Minibinder edits against toxin Y4kP

The binder covers a surface of the bacterial toxin Y4kP made up of one face of a helix near the N-terminus, a short loop from the middle of the chain, and a long loop stretch near the C-terminus. It is a 94-residue minibinder that meets this surface with its first and third helices. All structures and outcomes on this page are computed by a structural model, and none has been verified by measurement.

Target sequence: MQVKWTAKAVADLQAIRRHIEQDKALAARKLVLRIIRLIEEDLTHQPGMGRPGRKQGTRELVISGTPYFVPYLVRGSQLVIIRVLHGAMQWPAEPGNVEG

Starting binder sequence: MSKEKREEDRDLLHDINQEMAFKYGMKLKNAPKSKHREILTEIYKEVLKEARKKKIDPEQTQESGKKFLVNMLKFAGNKEITAKEVEKLVAALN

The two are predicted to dock like this:
Amino acid sequence: MQVKWTAKAVADLQAIRRHIEQDKALAARKLVLRIIRLIEEDLTHQPGMGRPGRKQGTRELVISGTPYFVPYLVRGSQLVIIRVLHGAMQWPAEPGNVEG
Amino acid sequence: MSKEKREEDRDLLHDINQEMAFKYGMKLKNAPKSKHREILTEIYKEVLKEARKKKIDPEQTQESGKKFLVNMLKFAGNKEITAKEVEKLVAALN
């Protein structure tokens, strides 16, 4: 499967690096790389490994050992990575709307 | 206020809250519960600063902040600070 990262998902990864990197630059880089590898190497081969998502038509991959989860969807042969969110976040941002 | 402005402010607040969760989530979880009110105060002050900089509606900022701080406490495993106490904390800082 081909992976398509939304602009917001890319920005989420950058924010993770920025905030962790203030104190632990190496750990931040390793975490981001681990998330990318899990998606591009594992999720692409088993796109059903996430749980059913809160937004209808999506799934959510929980990143083990971290507070992060990744809402995604499968569109044809594409795996679309919507966001990389902290577990304390409300998702969707408001009930019934992830497009806005 | 227009529907478009309300939706834009909601999206901006969601992103501000995500930044706060990234920045403070583990600090809150790793801190003793006796420090949690202090850390929540620090978080909401920063939310207010960012929201004012972006000219976000103050009422939406307060409502979003109350819900977000409750969620941060759930993430940190604090069952001692109630939603009503969070409401009082947020009200005191506006």

Each candidate is made from the best design so far and compared with it. Edits always refer to binder residues.

Candidate 1. Predicted binding after Ala21→Ser/Lys23→Gln is far worse than that of the starting design. In the binder's first helix, Ala21 packs against target His86 and Lys23 against target His19. With both replaced, the model finds no convincing placement for the binder. A polar hydroxyl may suit the His86 contact poorly, or glutamine may cover His19 less well, but the two effects cannot be separated. The edits are dropped.

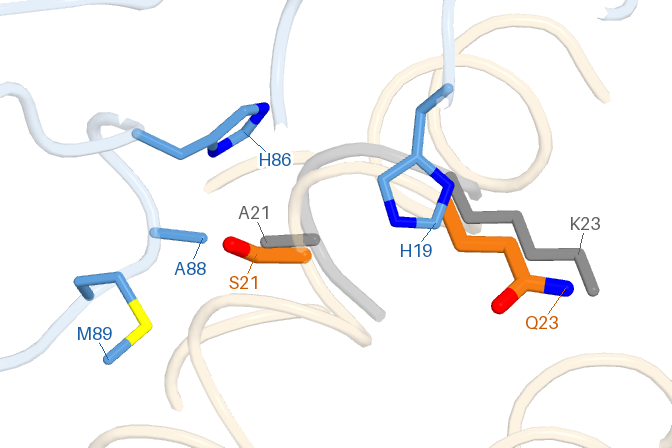
Ala21→Ser/Lys23→Gln near target His19 and His86, with old side chains in gray, new ones in orange and target residues in blue. Throughout, dashed lines are the polar contacts of just the one model drawn; the text follows the consensus of the predictions, so the two can differ.

Candidate 2. Binding is modelled for Asp15→Glu/Glu19→Leu, which neither clearly helps nor hurts. Binder position 15 swaps its salt bridge from target Arg83 to target Arg18, the former partner of binder Glu19. Leu19 packs on target His19 where the glutamate made a hydrogen bond, and binder Lys23 loses its contact with that histidine. The gains and losses appear to cancel, and the starting design stays.

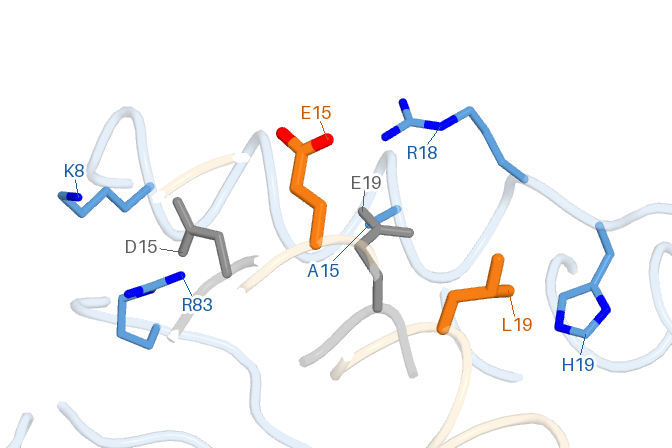
Asp15→Glu/Glu19→Leu with target Arg18, His19 and Arg83.

Candidate 3. According to the structural model, Arg10→Lys/Asp11→Ser/Gln18→Asn increases binding to the target. Lys10 only grazes target Glu94, on which the arginine packed. Ser11 hydrogen-bonds to target Lys8, whereas Asp11 had no lasting partner. Asn18 keeps the glutamine's contacts with a shorter side chain: hydrogen bonds to target Asp12 and the backbone of Val84 and His86, and packing on Leu85 and Met89.

Nearby, binder Asp15 gains a salt bridge to target Lys8, binder Glu19 packs on target Ala15, and binder Phe22 trades target His19 for Asp12. The helix may be settling more closely, though no single edit can be credited. All three are carried forward.

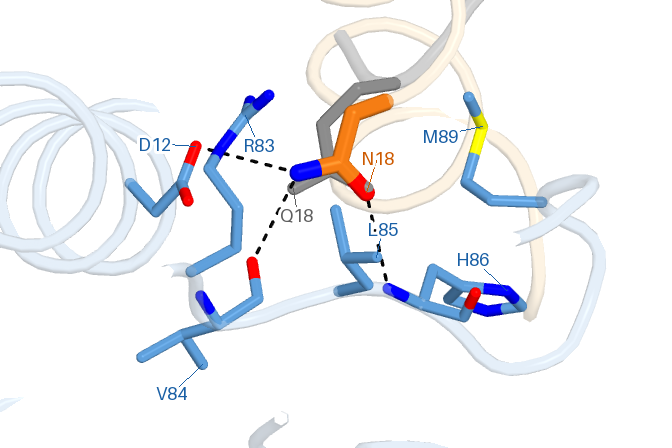
Gln18→Asn with target Asp12, Val84, Leu85, His86 and Met89.

Candidate 4. Here is what His14→Phe is predicted to do to this binder: it raises affinity. The histidine packs on target Leu85, Met89 and Ala93 and hydrogen-bonds to the backbone of Gln90. Phenylalanine gives up that bond, keeps the packing and also reaches target Arg83 and Trp91. This largely nonpolar part of the long loop seems to gain more from a hydrophobic ring than from the polar link. Phe14 is kept.

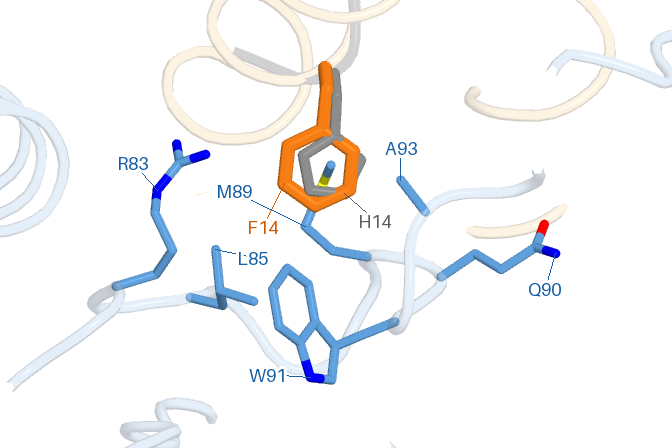
His14→Phe among target Arg83, Leu85, Met89, Gln90, Trp91 and Ala93.

Candidate 5. After Ala21→His/Phe22→Met, computed binding is much weaker than that of the best design so far. Binder Ala21 lies against target His86, while binder Phe22 spans Asp12, Ala15 and Ile16 of the target helix along with Tyr68, Leu85 and His86 of its loops. The variant has no reliable docked position. Histidine may crowd the alanine's place, and flexible methionine may be a poor stand-in for a flat ring. Neither is kept.

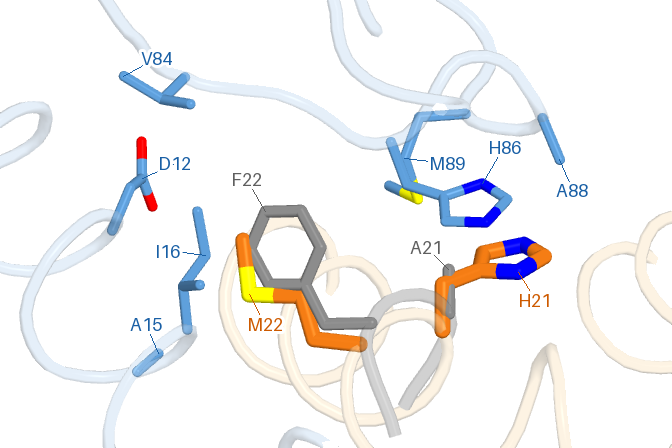
Ala21→His/Phe22→Met near target Asp12, Ala15, Ile16 and His86.

Candidate 6. Modelling Asn17→Val/Asn18→Met shows that the pair hurts binding badly. Binder Asn17 only packs on target Met89, but Asn18 ties target Asp12 to the backbone of the long loop through hydrogen bonds. The model cannot place the variant with confidence. Methionine cannot reproduce those bonds, and valine is a poor helix former, so either could contribute. The pair is discarded.

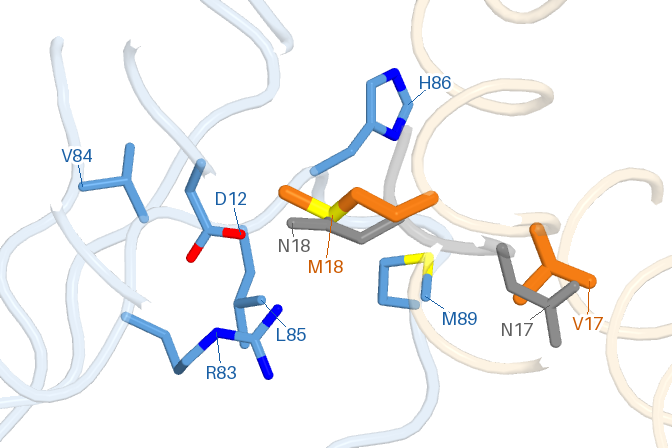
Asn17→Val/Asn18→Met near target Asp12, Val84, His86 and Met89.

Candidate 7. In the structural model, Asn71→Leu sharply decreases binding. Asn71, in the binder's third helix, only brushes target Ala88 and Gln90, yet with leucine there no dependable complex emerges. Such faint contacts do not explain so large a loss. Asn71 stays.

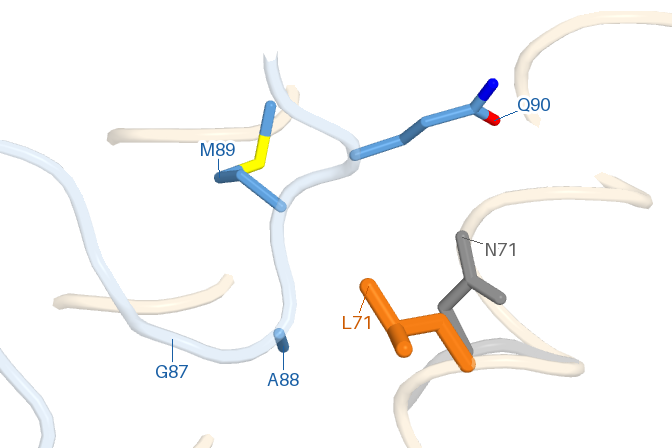
Asn71→Leu, laid onto the earlier design's pose, beside target Ala88 and Gln90.

Candidate 8. The expected effect of Ala21→Tyr/Asn71→Leu is a steep drop in affinity. A large ring replaces the methyl group facing target His86, leucine again sits at the position near target Ala88 and Gln90, and the binder's placement is uncertain. Since Asn71→Leu does this alone, the result says little about tyrosine beyond its failure to rescue the design. Both are dropped.

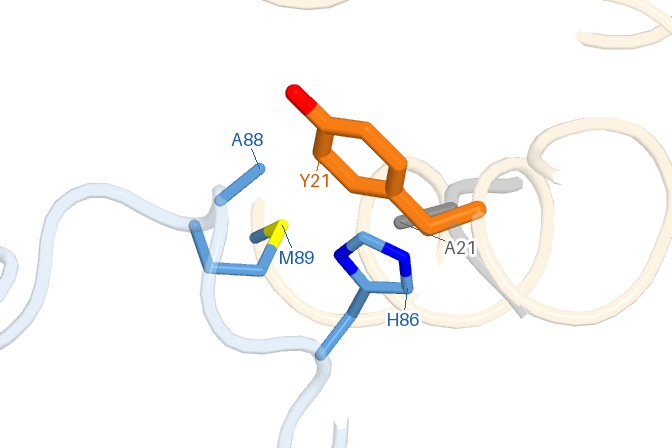
Ala21→Tyr near target His86, Ala88 and Met89.

Candidate 9. Predicted binding after Ala21→Glu is far below that of the best design so far. The alanine's packing on target His86 gives way to a complex the model cannot settle on. This time position 21 changes alone. The likely reading is that it offers little room and favors a small nonpolar side chain, which also fits the candidates with serine, histidine and tyrosine there. Ala21 stays.

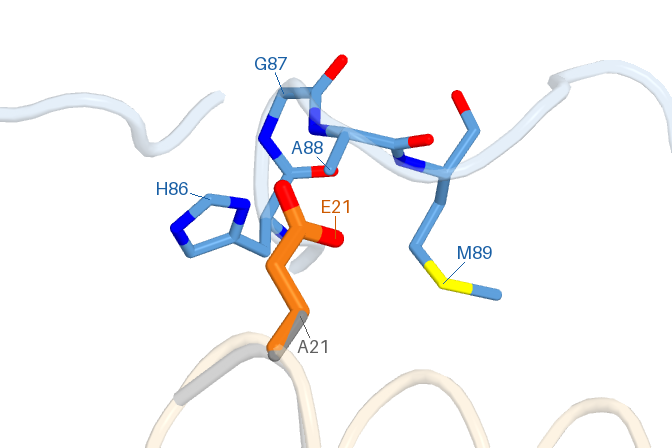
Ala21→Glu, laid onto the earlier design's pose, beside target His86, Gly87, Ala88 and Met89.

Candidate 10. Binding is computed for Phe22→Trp, which hurts it greatly. Tryptophan still touches target Tyr68 and picks up Val84, but it loses the phenylalanine's contacts with target Asp12, Ala15, Ile16, Leu85 and His86. The double ring is probably too large for the space between the target's helix and loops, forcing the binder to sit differently. The edit is not kept.

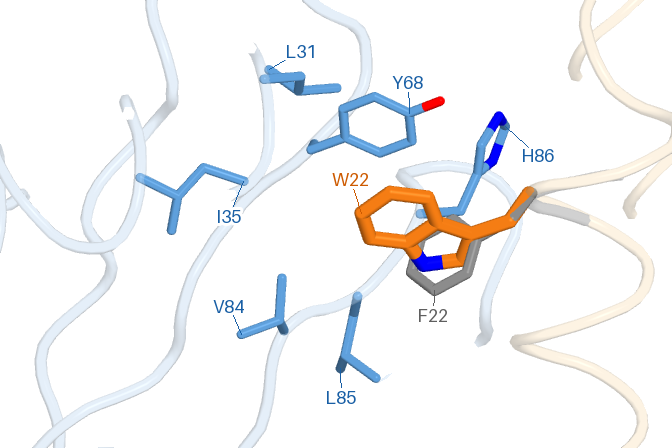
Phe22→Trp, with the old binder laid onto the new pose, near target Leu31, Ile35, Tyr68 and Val84.

Candidate 11. According to the model, Asn18→Asp greatly decreases binding. The hydrogen bonds from binder Asn18 to target Asp12 and the Val84 and His86 backbone give way to no well-defined complex. Aspartate has nearly the same shape, but it cannot donate hydrogen bonds and would bring a negative charge next to target Asp12. The site therefore seems to need the neutral amide, and Asn18 stays.

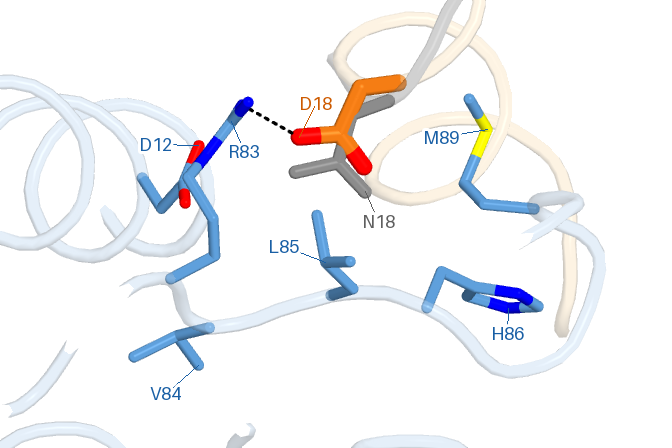
Asn18→Asp with target Asp12, Val84, Leu85 and His86.

Candidate 12. Here is the prediction for Asn17→Glu/Met72→Leu: affinity stays about the same. Glu17 packs on target Met89 as the asparagine does, and Leu72, like the methionine, makes only glancing contact with target Ala88. Both positions appear to tolerate these substitutions, perhaps because neither makes a specific polar bond to the target. The best design so far is unchanged.

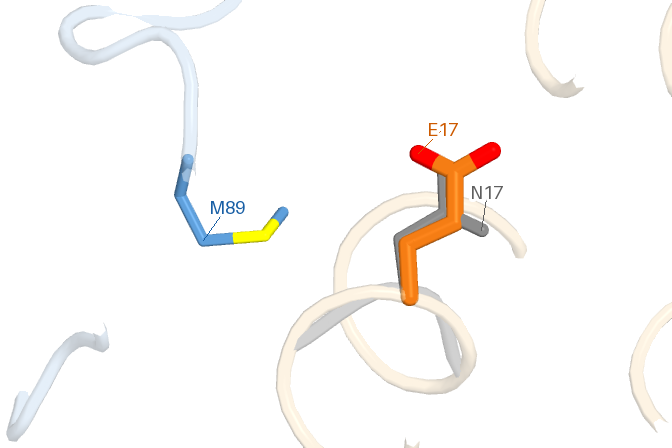
Asn17→Glu beside target Met89.

Candidate 13. With Phe22→Tyr, modelled binding is far worse than that of the best design so far. Tyrosine keeps target Ala15, Ile16, Tyr68 and His86 and adds a hydrogen bond to the Val84 backbone, but loses Asp12 and Leu85. Binder Lys10 also gains packing and a salt bridge with target Glu94. The new polar contacts do not compensate, which suggests that even an added hydroxyl upsets a close fit around the ring. Phe22 stays.

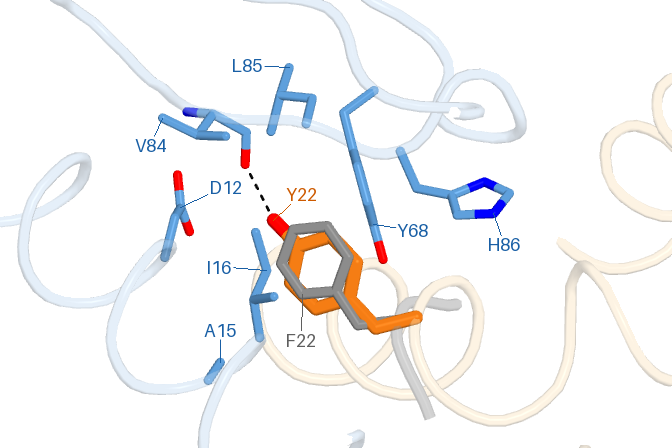
Phe22→Tyr among target Asp12, Ala15, Ile16, Tyr68, Val84, Leu85 and His86.

Candidate 14. Binding is modelled for Asn18→Met alone, which hurts it severely. Methionine could in principle pack on target Leu85 and Met89, but it cannot replace the amide's bonds to target Asp12 and the loop backbone, and no trustworthy placement results. This edit is enough to account for candidate 6, leaving the effect of Val17 unknown. It is discarded.

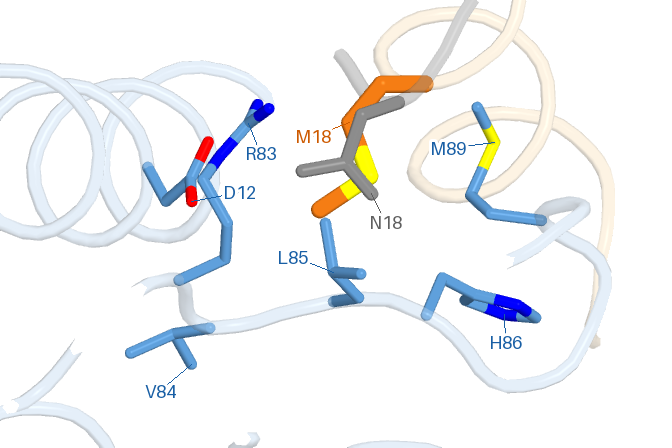
Asn18→Met with target Asp12, Val84, Leu85, His86 and Met89.

Candidate 15. The structural model indicates that Phe75→Trp increases binding. From the binder's third helix, Phe75 packs on target Pro67, His86 and Ala88. Tryptophan keeps these and extends over Gly87, while binder Met72 now packs properly on target Ala88. Glycine leaves the backbone exposed, which plausibly gives the broader ring a flat place to lie. Trp75 is carried forward.

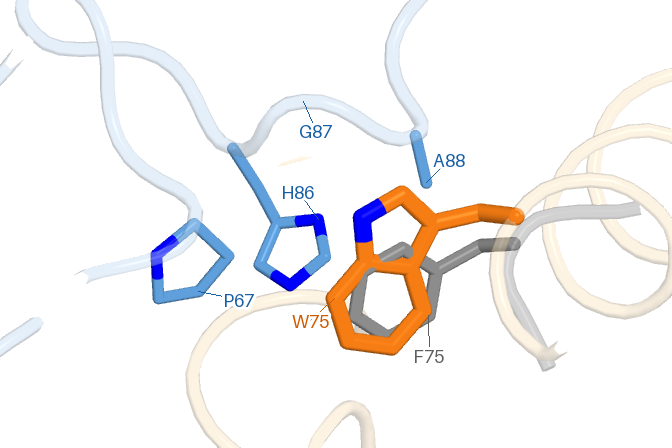
Phe75→Trp against target Pro67, His86, Gly87 and Ala88.

Candidate 16. What Lys23→Phe is expected to do to this binder is lower its affinity. Phenylalanine packs on target His19 just as lysine does and finds no new partner, while binder Met72 loses its packing on target Ala88. A rigid ring may shift the binder slightly, though the contacts give no firm explanation. Lys23 stays.

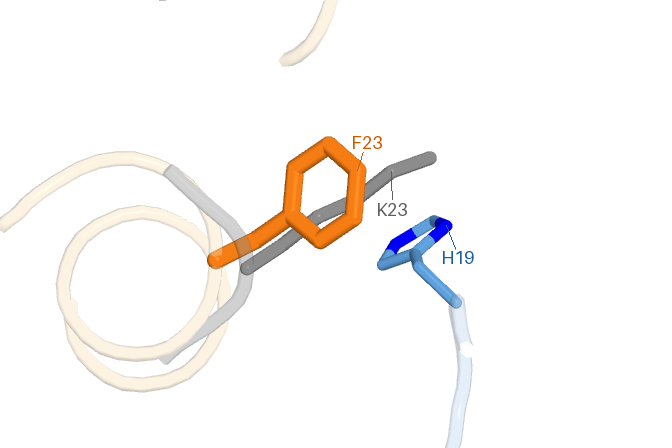
Lys23→Phe beside target His19.

Candidate 17. Predicted binding after Phe14→Tyr/Trp75→Phe is worse than that of the best design so far. Tyr14 loses target Trp91 but hydrogen-bonds to the Gln90 backbone, and the backbone of binder Ala21 gains a hydrogen bond to target His86. Phe75 no longer covers target Gly87, and binder Met72 comes away from Ala88. That undoes the gains of candidate 15, making position 75 the likelier cause. Neither edit is kept.

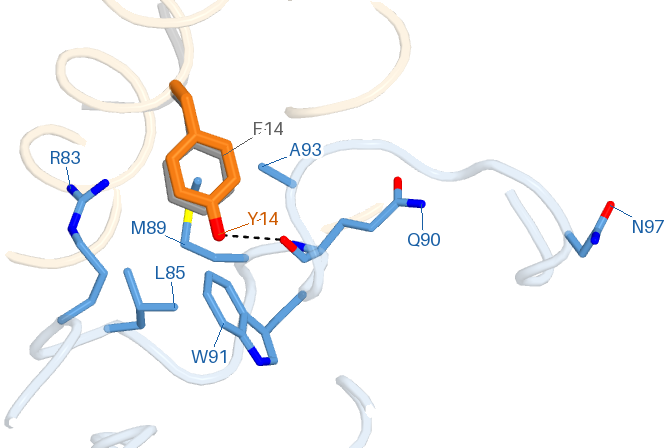
Phe14→Tyr among target Arg83, Leu85, Met89, Gln90, Trp91 and Ala93.

Candidate 18. Binding is computed for Asn17→His/Glu19→Lys, which helps it. His17 packs on target Met89 like its predecessor. Lys19 still packs on target His19 but gives up the glutamate's hydrogen bond to it, the salt bridge to target Arg18 and the contact with target Ala15. In the third helix, binder Lys67 gains a salt bridge to target Glu94. The local contacts do not explain the improvement; the distant salt bridge may contribute, and neither edit can be singled out. Both are carried forward.

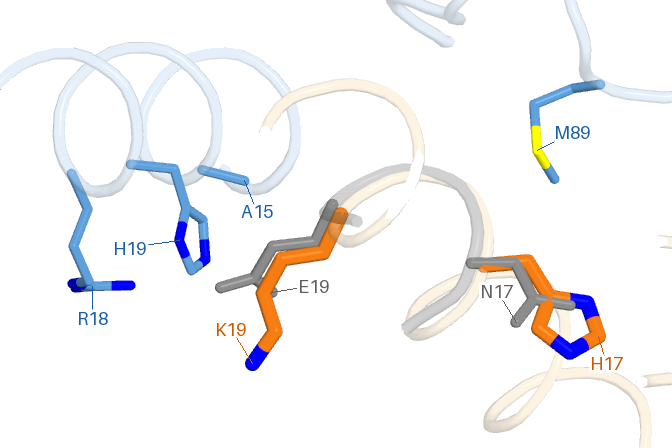
Asn17→His/Glu19→Lys with target Ala15, Arg18, His19 and Met89.

Candidate 19. According to the structural model, Phe14→Tyr leaves binding essentially unaffected. Tyrosine retains target Arg83, Leu85, Met89 and Ala93, and exchanges packing on Trp91 for a hydrogen bond to the Gln90 backbone. The trade appears even, which supports attributing the loss in candidate 17 to the removal of Trp75. Phe14 stays.

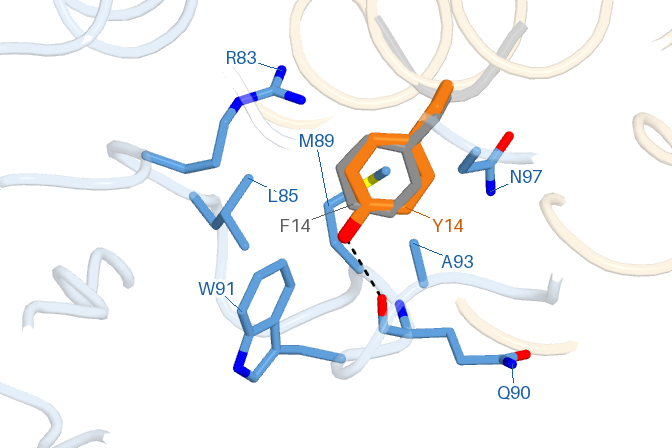
Phe14→Tyr with target Leu85, Met89, Gln90, Trp91 and Ala93.

The best design overall is candidate 18, which carries Arg10→Lys/Asp11→Ser/His14→Phe/Asn17→His/Gln18→Asn/Glu19→Lys/Phe75→Trp. It is predicted to bind far better than the starting design, and its interface is modelled with confidence.

Final binder sequence: MSKEKREEDKSLLFDIHNKMAFKYGMKLKNAPKSKHREILTEIYKEVLKEARKKKIDPEQTQESGKKFLVNMLKWAGNKEITAKEVEKLVAALN

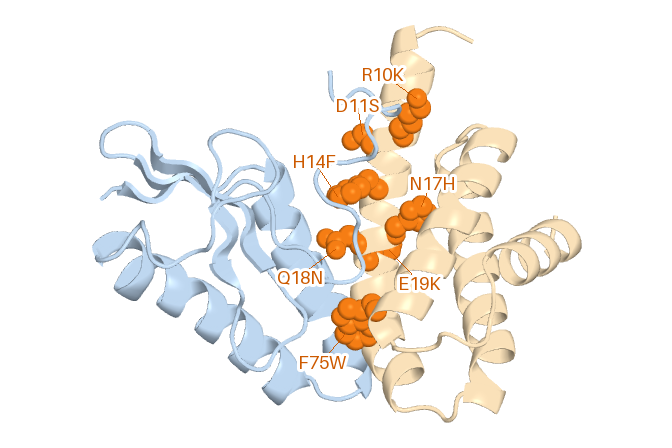
The whole final complex, with the target in pale blue, the binder in pale orange and side chains that differ from the start as orange spheres.

The predictions favor a binder that holds the target's long loop, from Arg83 to Glu94, together with the neighboring helix. Binder positions 18, 21 and 22 form the demanding center. Position 18 wants a neutral amide, asparagine in the best design, to link target Asp12 with the Val84 and His86 backbone. Position 21 does best with alanine against target His86, and position 22 with phenylalanine between the target's helix and loops.

On either side, the predictions favor large aromatic rings: phenylalanine or tyrosine at binder position 14 over target Leu85, Met89 and Ala93, and tryptophan at 75 over target Pro67 and His86 through Ala88. Around the rim, binder Ser11, Asp15 and Lys67 meet target Lys8, Arg83 and Glu94, though their individual value is untested, and positions 17, 19 and 72 appear more forgiving. The model argues against aspartate or methionine at 18, glutamate and probably other bulky residues at 21, anything larger than phenylalanine at 22, phenylalanine at 23 and leucine at 71.